# Side-chain swaps in a minibinder against a Claviceps lipid transfer protein

The target is the phosphatidylglycerol/phosphatidylinositol transfer protein of the fungus Claviceps.

Target sequence, possibly one domain of the protein: MKISTILSALTVMGTVNPVRAVNAKNIVFNIEGCPDSAPVCIFQLGQKASLEVSFKTISTFTSTHLTMSGRYGPTRVPIPLIPTEACDTWGLQCPSEAGAQQTLKIEVPIPRKGWLRGQFELQMKLYDGKRDLLLCKTFPVEI

Starting sequence of the 82-residue minibinder: SQQANEEEFLRIMKDAFEEIVEQLRASDDAQGVLEIFLGLMDWVVERLEDFYDKGVITLEQMERLLRQNQEYQERFRELAAQ

Predicted complex (target, then binder):
């Protein structure tokens, strides 16, 4: 088993653009504790992290699928977030027409226990019900 | 629905476990992978309590998911000891 193989596999996911939009435009992120100029988002143990995304839709959709994942050193894991439907629960209005203004708001509790200290990379992806990507945000965090 | 929420959570956790097992098999630092996974599982306990508090899952569902989480931890410790 070679360490170089693991490192090569892990570099593919975390270094793409911090914001990638396919079916959304005018994207504005408001992340508590993370000014736009900050290189790393700083969170406290036990804090509720507030992630807010405003955007204008390009295409229509009636449902969505929201995912969250993290990269911690060479290890990448999905982060459970339920419900994965963002309509209503996470603030999206569905059905959505093309050109509609939408706001997605997620509150994620930061662990109360200190195992998650240090730097890692969060990735949030929002898909429509046809599995087309609406937007993707990748941002480094420190706890 | 709460049943759909439990089914989706189980799917996410199964995918996470399979991904981490693959990383364990490919890594020459099994202890580091184990520590990350166990930390994630501790966080999952906090998340399940929050899901119950917010009505996303029932108490019975939370108890089942917590048992499943413990089983993943035990299974992963066994794999990492090899």
């Amino acid at each position: 088993m070679k360490i170089s193989t693991i490192l090569s596999a892990l570099t593919v996911m975390g270094t793409v653009n911090p914001v990638r939009a396919v079916n959304a435009k005018n994207i504005v992120f408001n992340i508590e504790g993370c000014p736009d100029s900050a290189p790393v988002c700083i969170f406290q143990l036990g804090q509720k992290a507030s992630l807010e995304v405003s955007f204008k839709t390009i295409s229509t959709f009636t449902s969505t699928h929201l995912t969250m994942s993290g990269r911690y050193g060479p290890t990448r894991v999905p982060i459970p977030l339920i419900p994965t439907e963002a309509c209503d629960t996470w603030g999206l209005q569905c059905p959505s027409e093309a050109g509609a203004q939408q706001t997605l708001k997620i509150e994620v509790p930061i662990p109360r226990k200190g195992w998650l200290r240090g730097q890692f990379e969060l990735q949030m992806k929002l898909y429509d019900g046809k599995r087309d990507l609406l937007l993707c945000k990748t941002f480094p965090v420190e706890i | 629905s709460q049943q759909a929420n439990e089914e989706e959570f189980l799917r996410i956790m199964k995918d996470a476990f399979e991904e981490i097992v693959e990383q364990l098999r490919a890594s020459d630092d099994a202890q580091g992978v184990l520590e990350i996974f166990l930390g994630l599982m501790d966080w999952v306990v906090e998340r399940l309590e929050d899901f119950y508090d917010k009505g996303v899952i029932t108490l019975e569902q939370m108890e089942r998911l917590l048992r499943q989480n413990q089983e993943y931890q035990e299974r992963f410790r066994e794999l990492a000891a090899q």

The site draws mainly on two stretches of target strand and loop. One runs from Tyr72 to Glu85 and includes a nonpolar run of Val77, Pro78, Ile79 and Pro80. The other, from Pro109 to Leu116, places the positively charged Arg112 and Lys113 beside Trp115. The binder faces them with two helices.

All structures and outcomes described here come from computation rather than measurement. Each variant is made from the best design so far, the incumbent, and compared with it. Swaps always refer to binder residues.

## The helices along the target's nonpolar run

The first variant is Glu8Met + Asp28His + Leu40Ile. Glu8, in helix 1, rests on target Ile82 and Thr84, and Leu40, in helix 2, on target Val77, while the loop residue Asp28 has no lasting contact. The combination is predicted to bind far worse. No reliable bound arrangement emerges, so contacts cannot show which swap is responsible.

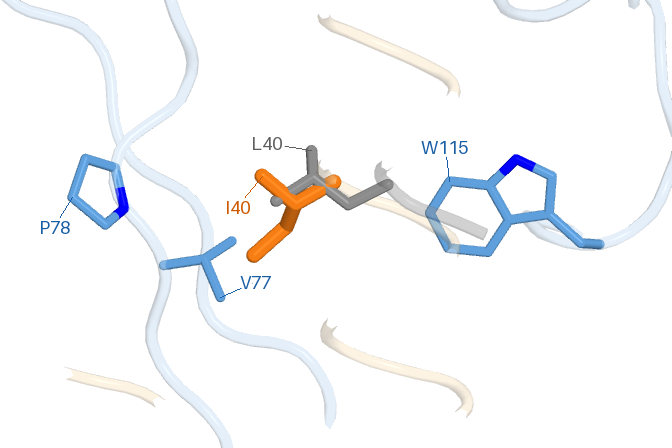
Leu40Ile overlaid on the incumbent's pose near target Val77, Pro78 and Trp115, with the old side chain gray, the new one orange and target residues blue. These views use one predicted model apiece and draw its polar contacts as dashes; a bond that most other predictions lack is treated as absent in the text.

Glu8His + Met13Asp + Leu40Met changes two of the same positions, along with Met13, which lies against target Pro80 from helix 1. This is expected to hurt greatly, and the binder's placement becomes uncertain. A charged aspartate beside a nonpolar proline ring may be costly, although the other swaps could contribute.

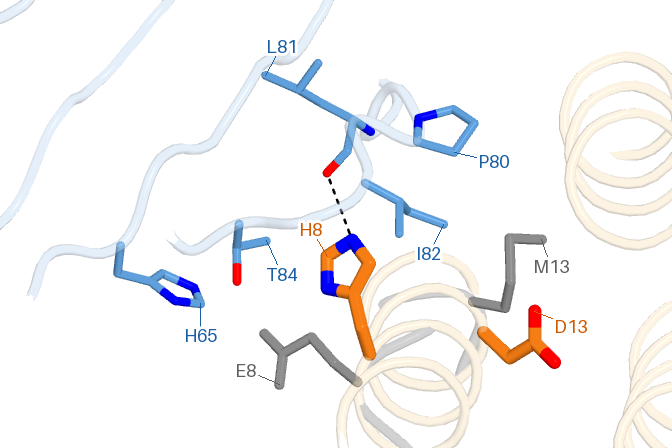
Glu8His and Met13Asp near target Pro80, Ile82 and Thr84.

In Glu8Ile + Glu19Arg, helix 1 exchanges the glutamate on target Ile82 and Thr84 and the one forming a salt bridge with target Arg76. The result is a far poorer predicted binder, with no dependable pose. Arginine facing arginine could turn attraction into repulsion, but that effect is not isolated.

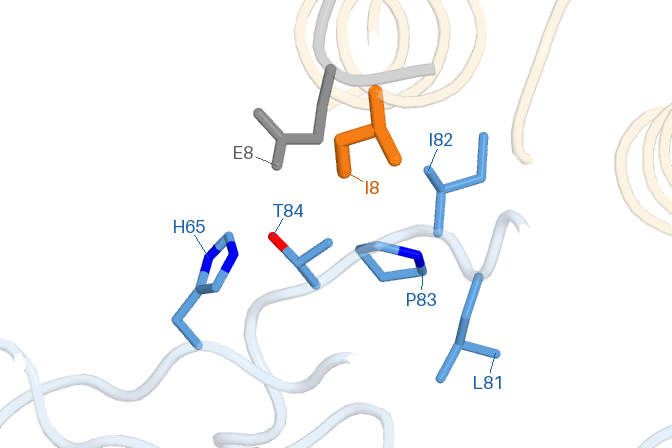
Glu8Ile overlaid on the incumbent's pose near target Ile82, Pro83 and Thr84.

Next comes Asn5Asp + Phe9Lys + Glu49Pro. In helix 1, Asn5 grazes target Ile82 and Pro83, and Phe9 covers target Pro80 and Ile82; Glu49, in helix 2, has no regular partner on the target. The set is predicted to be very damaging and leaves the pose unresolved. Lysine may suit the nonpolar patch poorly, and proline may disrupt the helix.

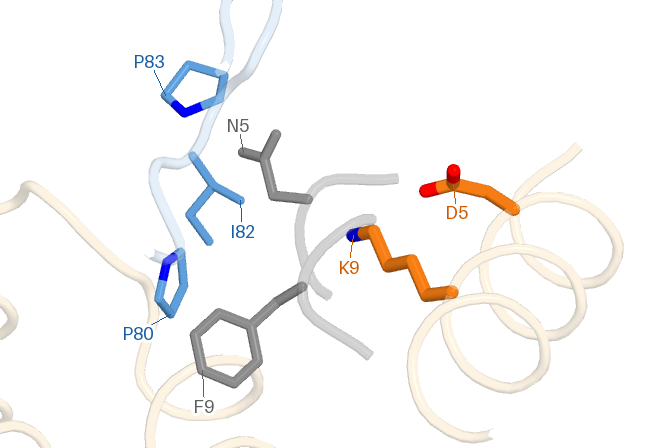
Phe9Lys and Asn5Asp overlaid on the incumbent's pose near target Pro80, Ile82 and Pro83.

Glu8Ser + Ile20His + Gln23Leu spans helix 1. Besides Glu8, it replaces Ile20, which touches target Val77, and Gln23, which hydrogen-bonds to target Thr75 and the Arg76 backbone. The variant is predicted to bind worse. Without a trustworthy pose the reason is speculative, but leucine's side chain cannot make those bonds, and histidine is more polar than isoleucine.

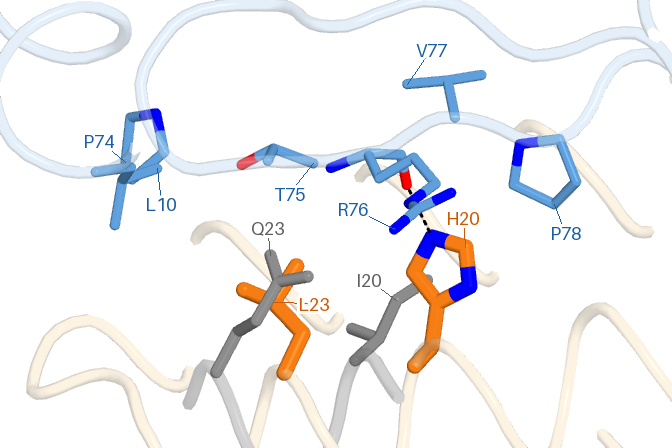
Gln23Leu and Ile20His near target Thr75, Arg76 and Val77.

Trp43Tyr + Val56Leu alters helix 2 and the following loop. Trp43 nestles against target Ile79, Val108 and Pro111 and hydrogen-bonds to the Pro109 backbone, while Val56 meets target Ile82 and Pro83. The pair is expected to hurt badly, and no clear binding mode results. Tyrosine's smaller ring may bridge the two target stretches less well.

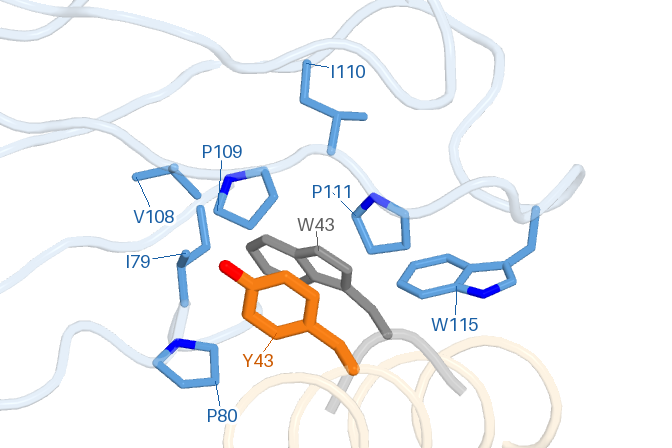
Trp43Tyr near target Ile79, Val108, Pro109 and Pro111.

## Around target Arg76, Ile82 and Trp115

Glu19Met, on its own, replaces the salt-bridge partner of target Arg76. It is predicted to be tolerated, with about the same outcome, so the starting design remains the incumbent. Met19 lies along target Arg76 and Pro78, while binder Met13 leaves target Pro80. The new nonpolar packing may roughly offset the losses.

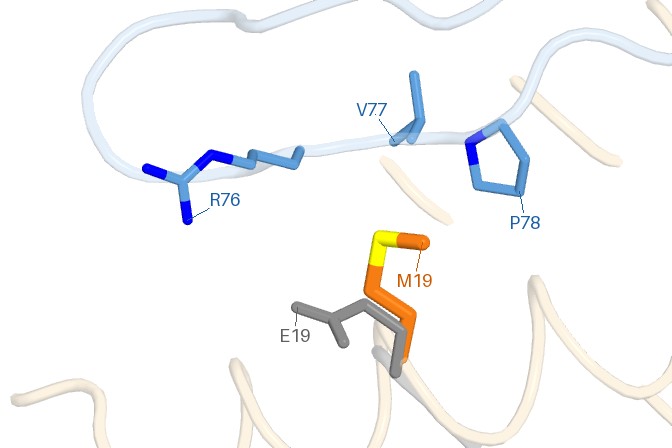
Glu19Met beside target Arg76, Val77 and Pro78.

Glu35Lys + Leu48Ile + Val56Leu combines two helix 2 positions that lack consistent target contacts with the loop valine on target Ile82 and Pro83. This variant is predicted to bind better and becomes the incumbent. None of the new side chains holds on to the target, but the pose moves. Binder Ile12, Leu40 and Asp42 gain packing against target Ile82, Pro78 and Trp115, respectively. Binder Phe9 and Met13 leave target Pro80, and binder Gln23 loses its hydrogen bond to target Thr75. The benefit seems indirect and cannot be assigned to one swap.

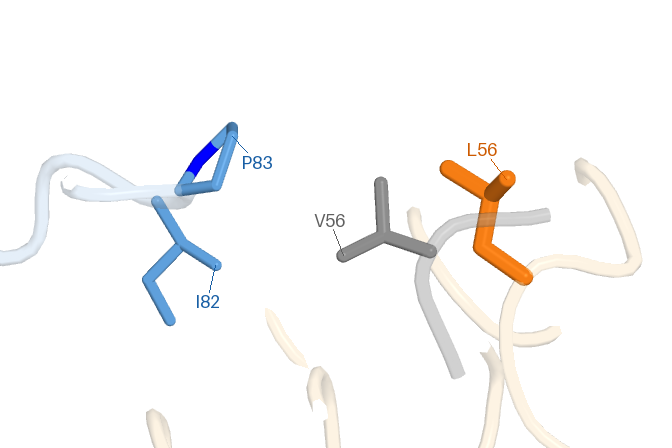
Val56Leu near target Ile82 and Pro83.

In this shifted pose, Glu19 only brushes target Pro78, and Gly39, in helix 2, hardly reaches target Trp115 and Leu116. Glu19Met + Gly39Ala is predicted to be highly advantageous, and both swaps are carried forward. Met19 spreads across target Arg76, Val77 and Pro78, while Ala39 sets its methyl group against target Trp115 and Leu116. Both plausibly fill loosely packed space, and alanine also favors a helix more than glycine does. Glu19Met was neutral alone, but in a different pose, so the credit cannot be divided.

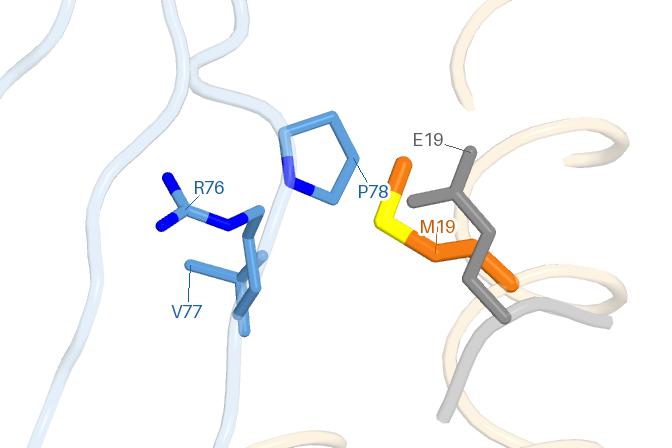
Glu19Met with target Arg76, Val77 and Pro78.

Leu40Val + Phe51Trp resizes two helix 2 side chains, which sit on target Pro78 and Ile82, respectively. Predicted binding is about the same, and the incumbent stays. Val40 touches target Val77 instead, and Trp51 keeps the contact with target Ile82. Both positions may accept some variation in nonpolar size, unless the two effects cancel.

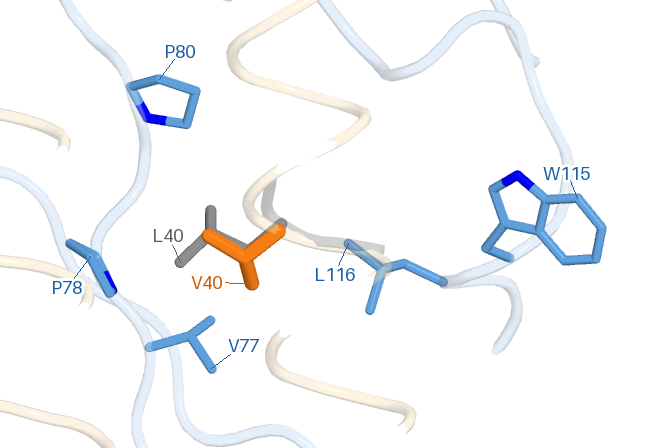
Leu40Val near target Val77, Pro78 and Pro80.

## The target's Pro111 loop and the polar edges

Trp43Tyr + Glu46Tyr changes neighbors on helix 2. Trp43 now contacts target Ile79, Pro80, Val108, Pro111 and Trp115, and still bonds to the Pro109 backbone. Glu46 lies on target Pro111 and Arg112 and hydrogen-bonds to the backbone of Arg112 and Lys113. The variant is a poorer predicted binder. Tyr43 keeps its backbone bond but loses target Ile79 and Val108, and Tyr46 rests on target Pro109 and Pro111 without hydrogen bonds. Reduced packing at position 43 is a plausible cause, though contacts also rearrange elsewhere, including at binder Glu8.

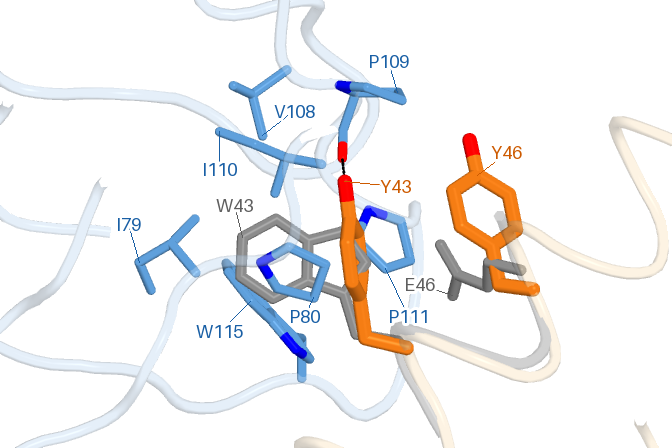
Trp43Tyr and Glu46Tyr near target Ile79, Pro109, Pro111 and Trp115.

Glu8Leu + Gln23Arg returns to helix 1. Here Glu8 touches target Ile82 and Pro83 and hydrogen-bonds to both the side chain and backbone of Thr84. Gln23 lies against target Thr75 and Arg76, bonding to the latter's backbone. These swaps are expected to hurt. Leu8 preserves the packing and Arg23 settles on target Pro74 and Thr75, but neither makes a hydrogen bond, which suggests that polar anchoring matters at one or both positions.

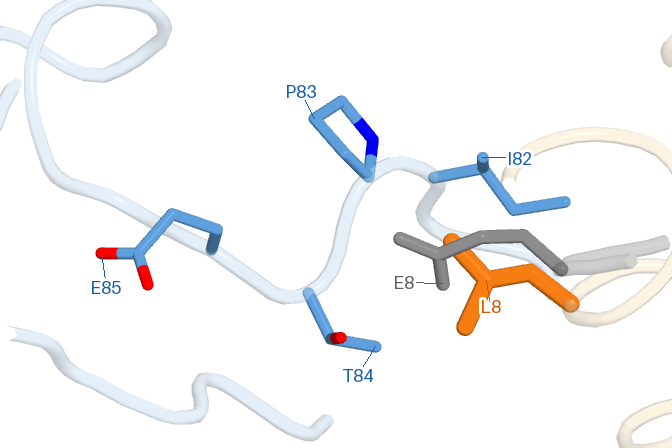
Glu8Leu beside target Ile82, Pro83 and Thr84.

With Ala39Gly + Trp43Phe, the swaps fall on the methyl group facing target Trp115 and Leu116 and on the large ring spanning both stretches. The prediction is for far worse binding, and the complex has no well-defined arrangement. Both residues shrink, and phenylalanine's ring has no hydrogen-bond donor, so lost packing and bonding probably combine.

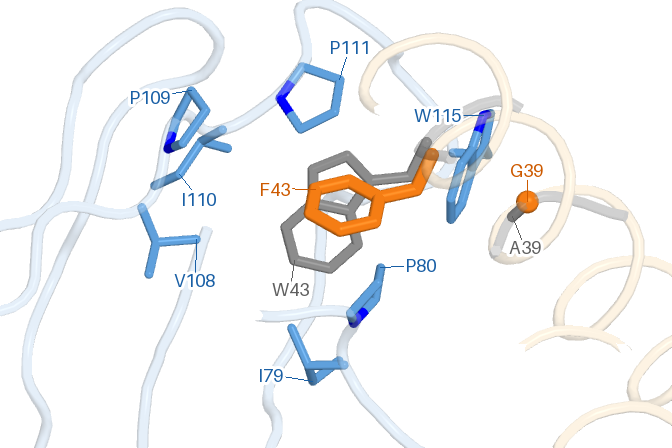
Trp43Phe and Ala39Gly near target Ile79, Pro109, Pro111 and Trp115.

Ala39Val + Glu46Trp enlarges that same alanine and the glutamate bonded to the backbone of target Arg112 and Lys113. It is predicted to be severely damaging. Val39 still meets target Trp115 and Leu116, but Trp46 touches only target Pro109, and the binder shifts. Helix 2 picks up contacts while helix 1 loses some with target Val77, Pro78 and Ile82. Added bulk at either position may push the helices out of place.

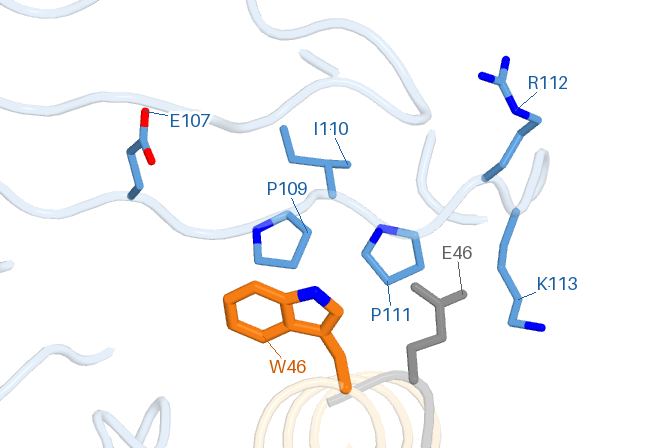
Glu46Trp near target Pro109, Pro111, Arg112 and Lys113.

## Around the target's prolines

Asp15Asn removes a charge from a helix 1 residue with no persistent target contact. The swap is expected to make little difference and is not kept. Asn15 only skims target Pro78, consistent with a peripheral position.

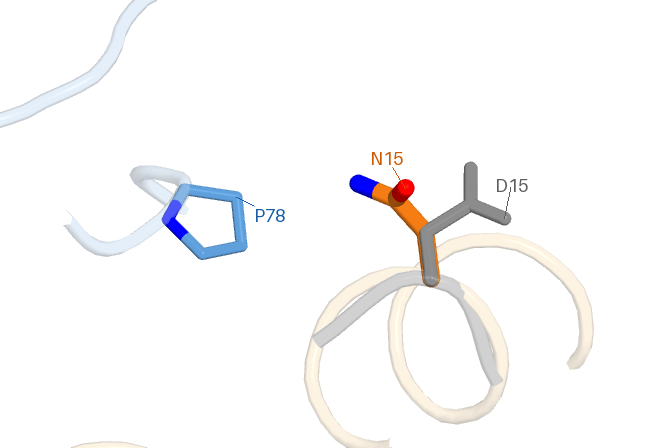
Asp15Asn near target Pro78.

Phe9Val + Glu46Ile replaces the ring on target Ile82 and the glutamate against the target's Pro111 loop. The pair is predicted to be tolerated without clear gain, leaving the incumbent in place. Val9 scarcely reaches target Ile82, and Ile46 retains only target Pro111. New packing by binder Ile20, Ile36 and Leu40 may compensate for losses here and along helix 1. The hydrogen bonds of Glu46 thus appear dispensable in this setting.

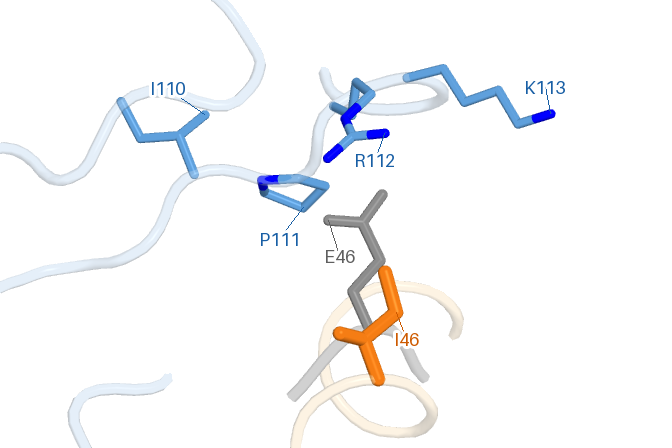
Glu46Ile beside target Pro111, Arg112 and Lys113.

Ile12Phe puts an aromatic ring at a helix 1 position that contacts target Pro80 and Ile82. It gives a better predicted binder, which becomes the incumbent. Phe12 lies across target Pro78, Ile79 and Pro80. Binder Ile20 moves from target Val77 to Pro78, while binder Ala16 and Met19 lose target Pro78 and Val77, respectively. This lone swap accounts for the gain, probably because a flat aromatic face packs well against proline rings.

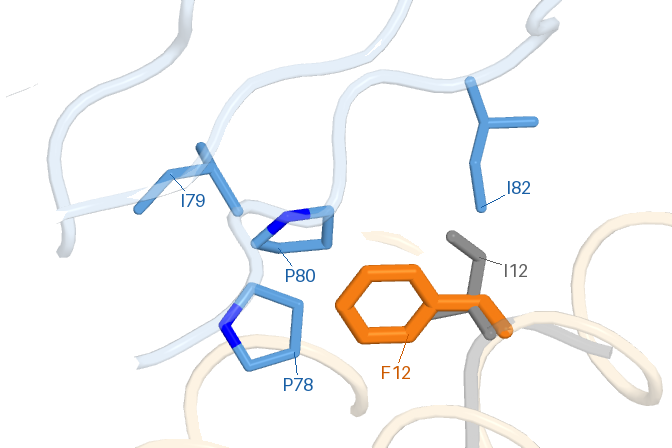
Ile12Phe with target Pro78, Ile79, Pro80 and Ile82.

## The whole interface

The best design carries Ile12Phe + Glu19Met + Glu35Lys + Gly39Ala + Leu48Ile + Val56Leu. It is predicted to bind far better than the start, with a confidently modelled interface.

Its sequence is: SQQANEEEFLRFMKDAFEMIVEQLRASDDAQGVLKIFLALMDWVVERIEDFYDKGLITLEQMERLLRQNQEYQERFRELAAQ

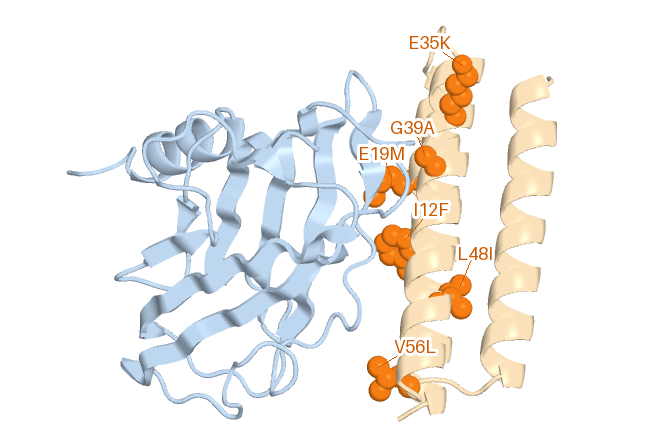
The final complex, with the target pale blue, the binder pale orange and side chains that differ from the start as orange spheres.

The predictions favor nonpolar cover over target Val77 to Pro80, supplied by an aromatic ring at binder position 12 together with Met19, Ile20 and Leu40. On helix 2, they favor tryptophan at 43, bridging both target stretches and bonding to the target's Pro109 backbone, and a small alanine at 39 against target Trp115 and Leu116. At the edges, they favor hydrogen-bonding side chains, with binder Glu8 at target Thr84 and binder Gln23 at the target's Arg76 backbone. Binder positions 9, 15, 40, 46 and 51 allow some latitude.

The cautions are less certain, because they come from combined swaps. The predictions argue against smaller rings at binder position 43, glycine or valine at 39, bulky aromatics at 46, and replacing the polar anchors at 8 and 23. They also disfavor charges facing target Pro80, arginine opposite target Arg76, and proline within helix 2.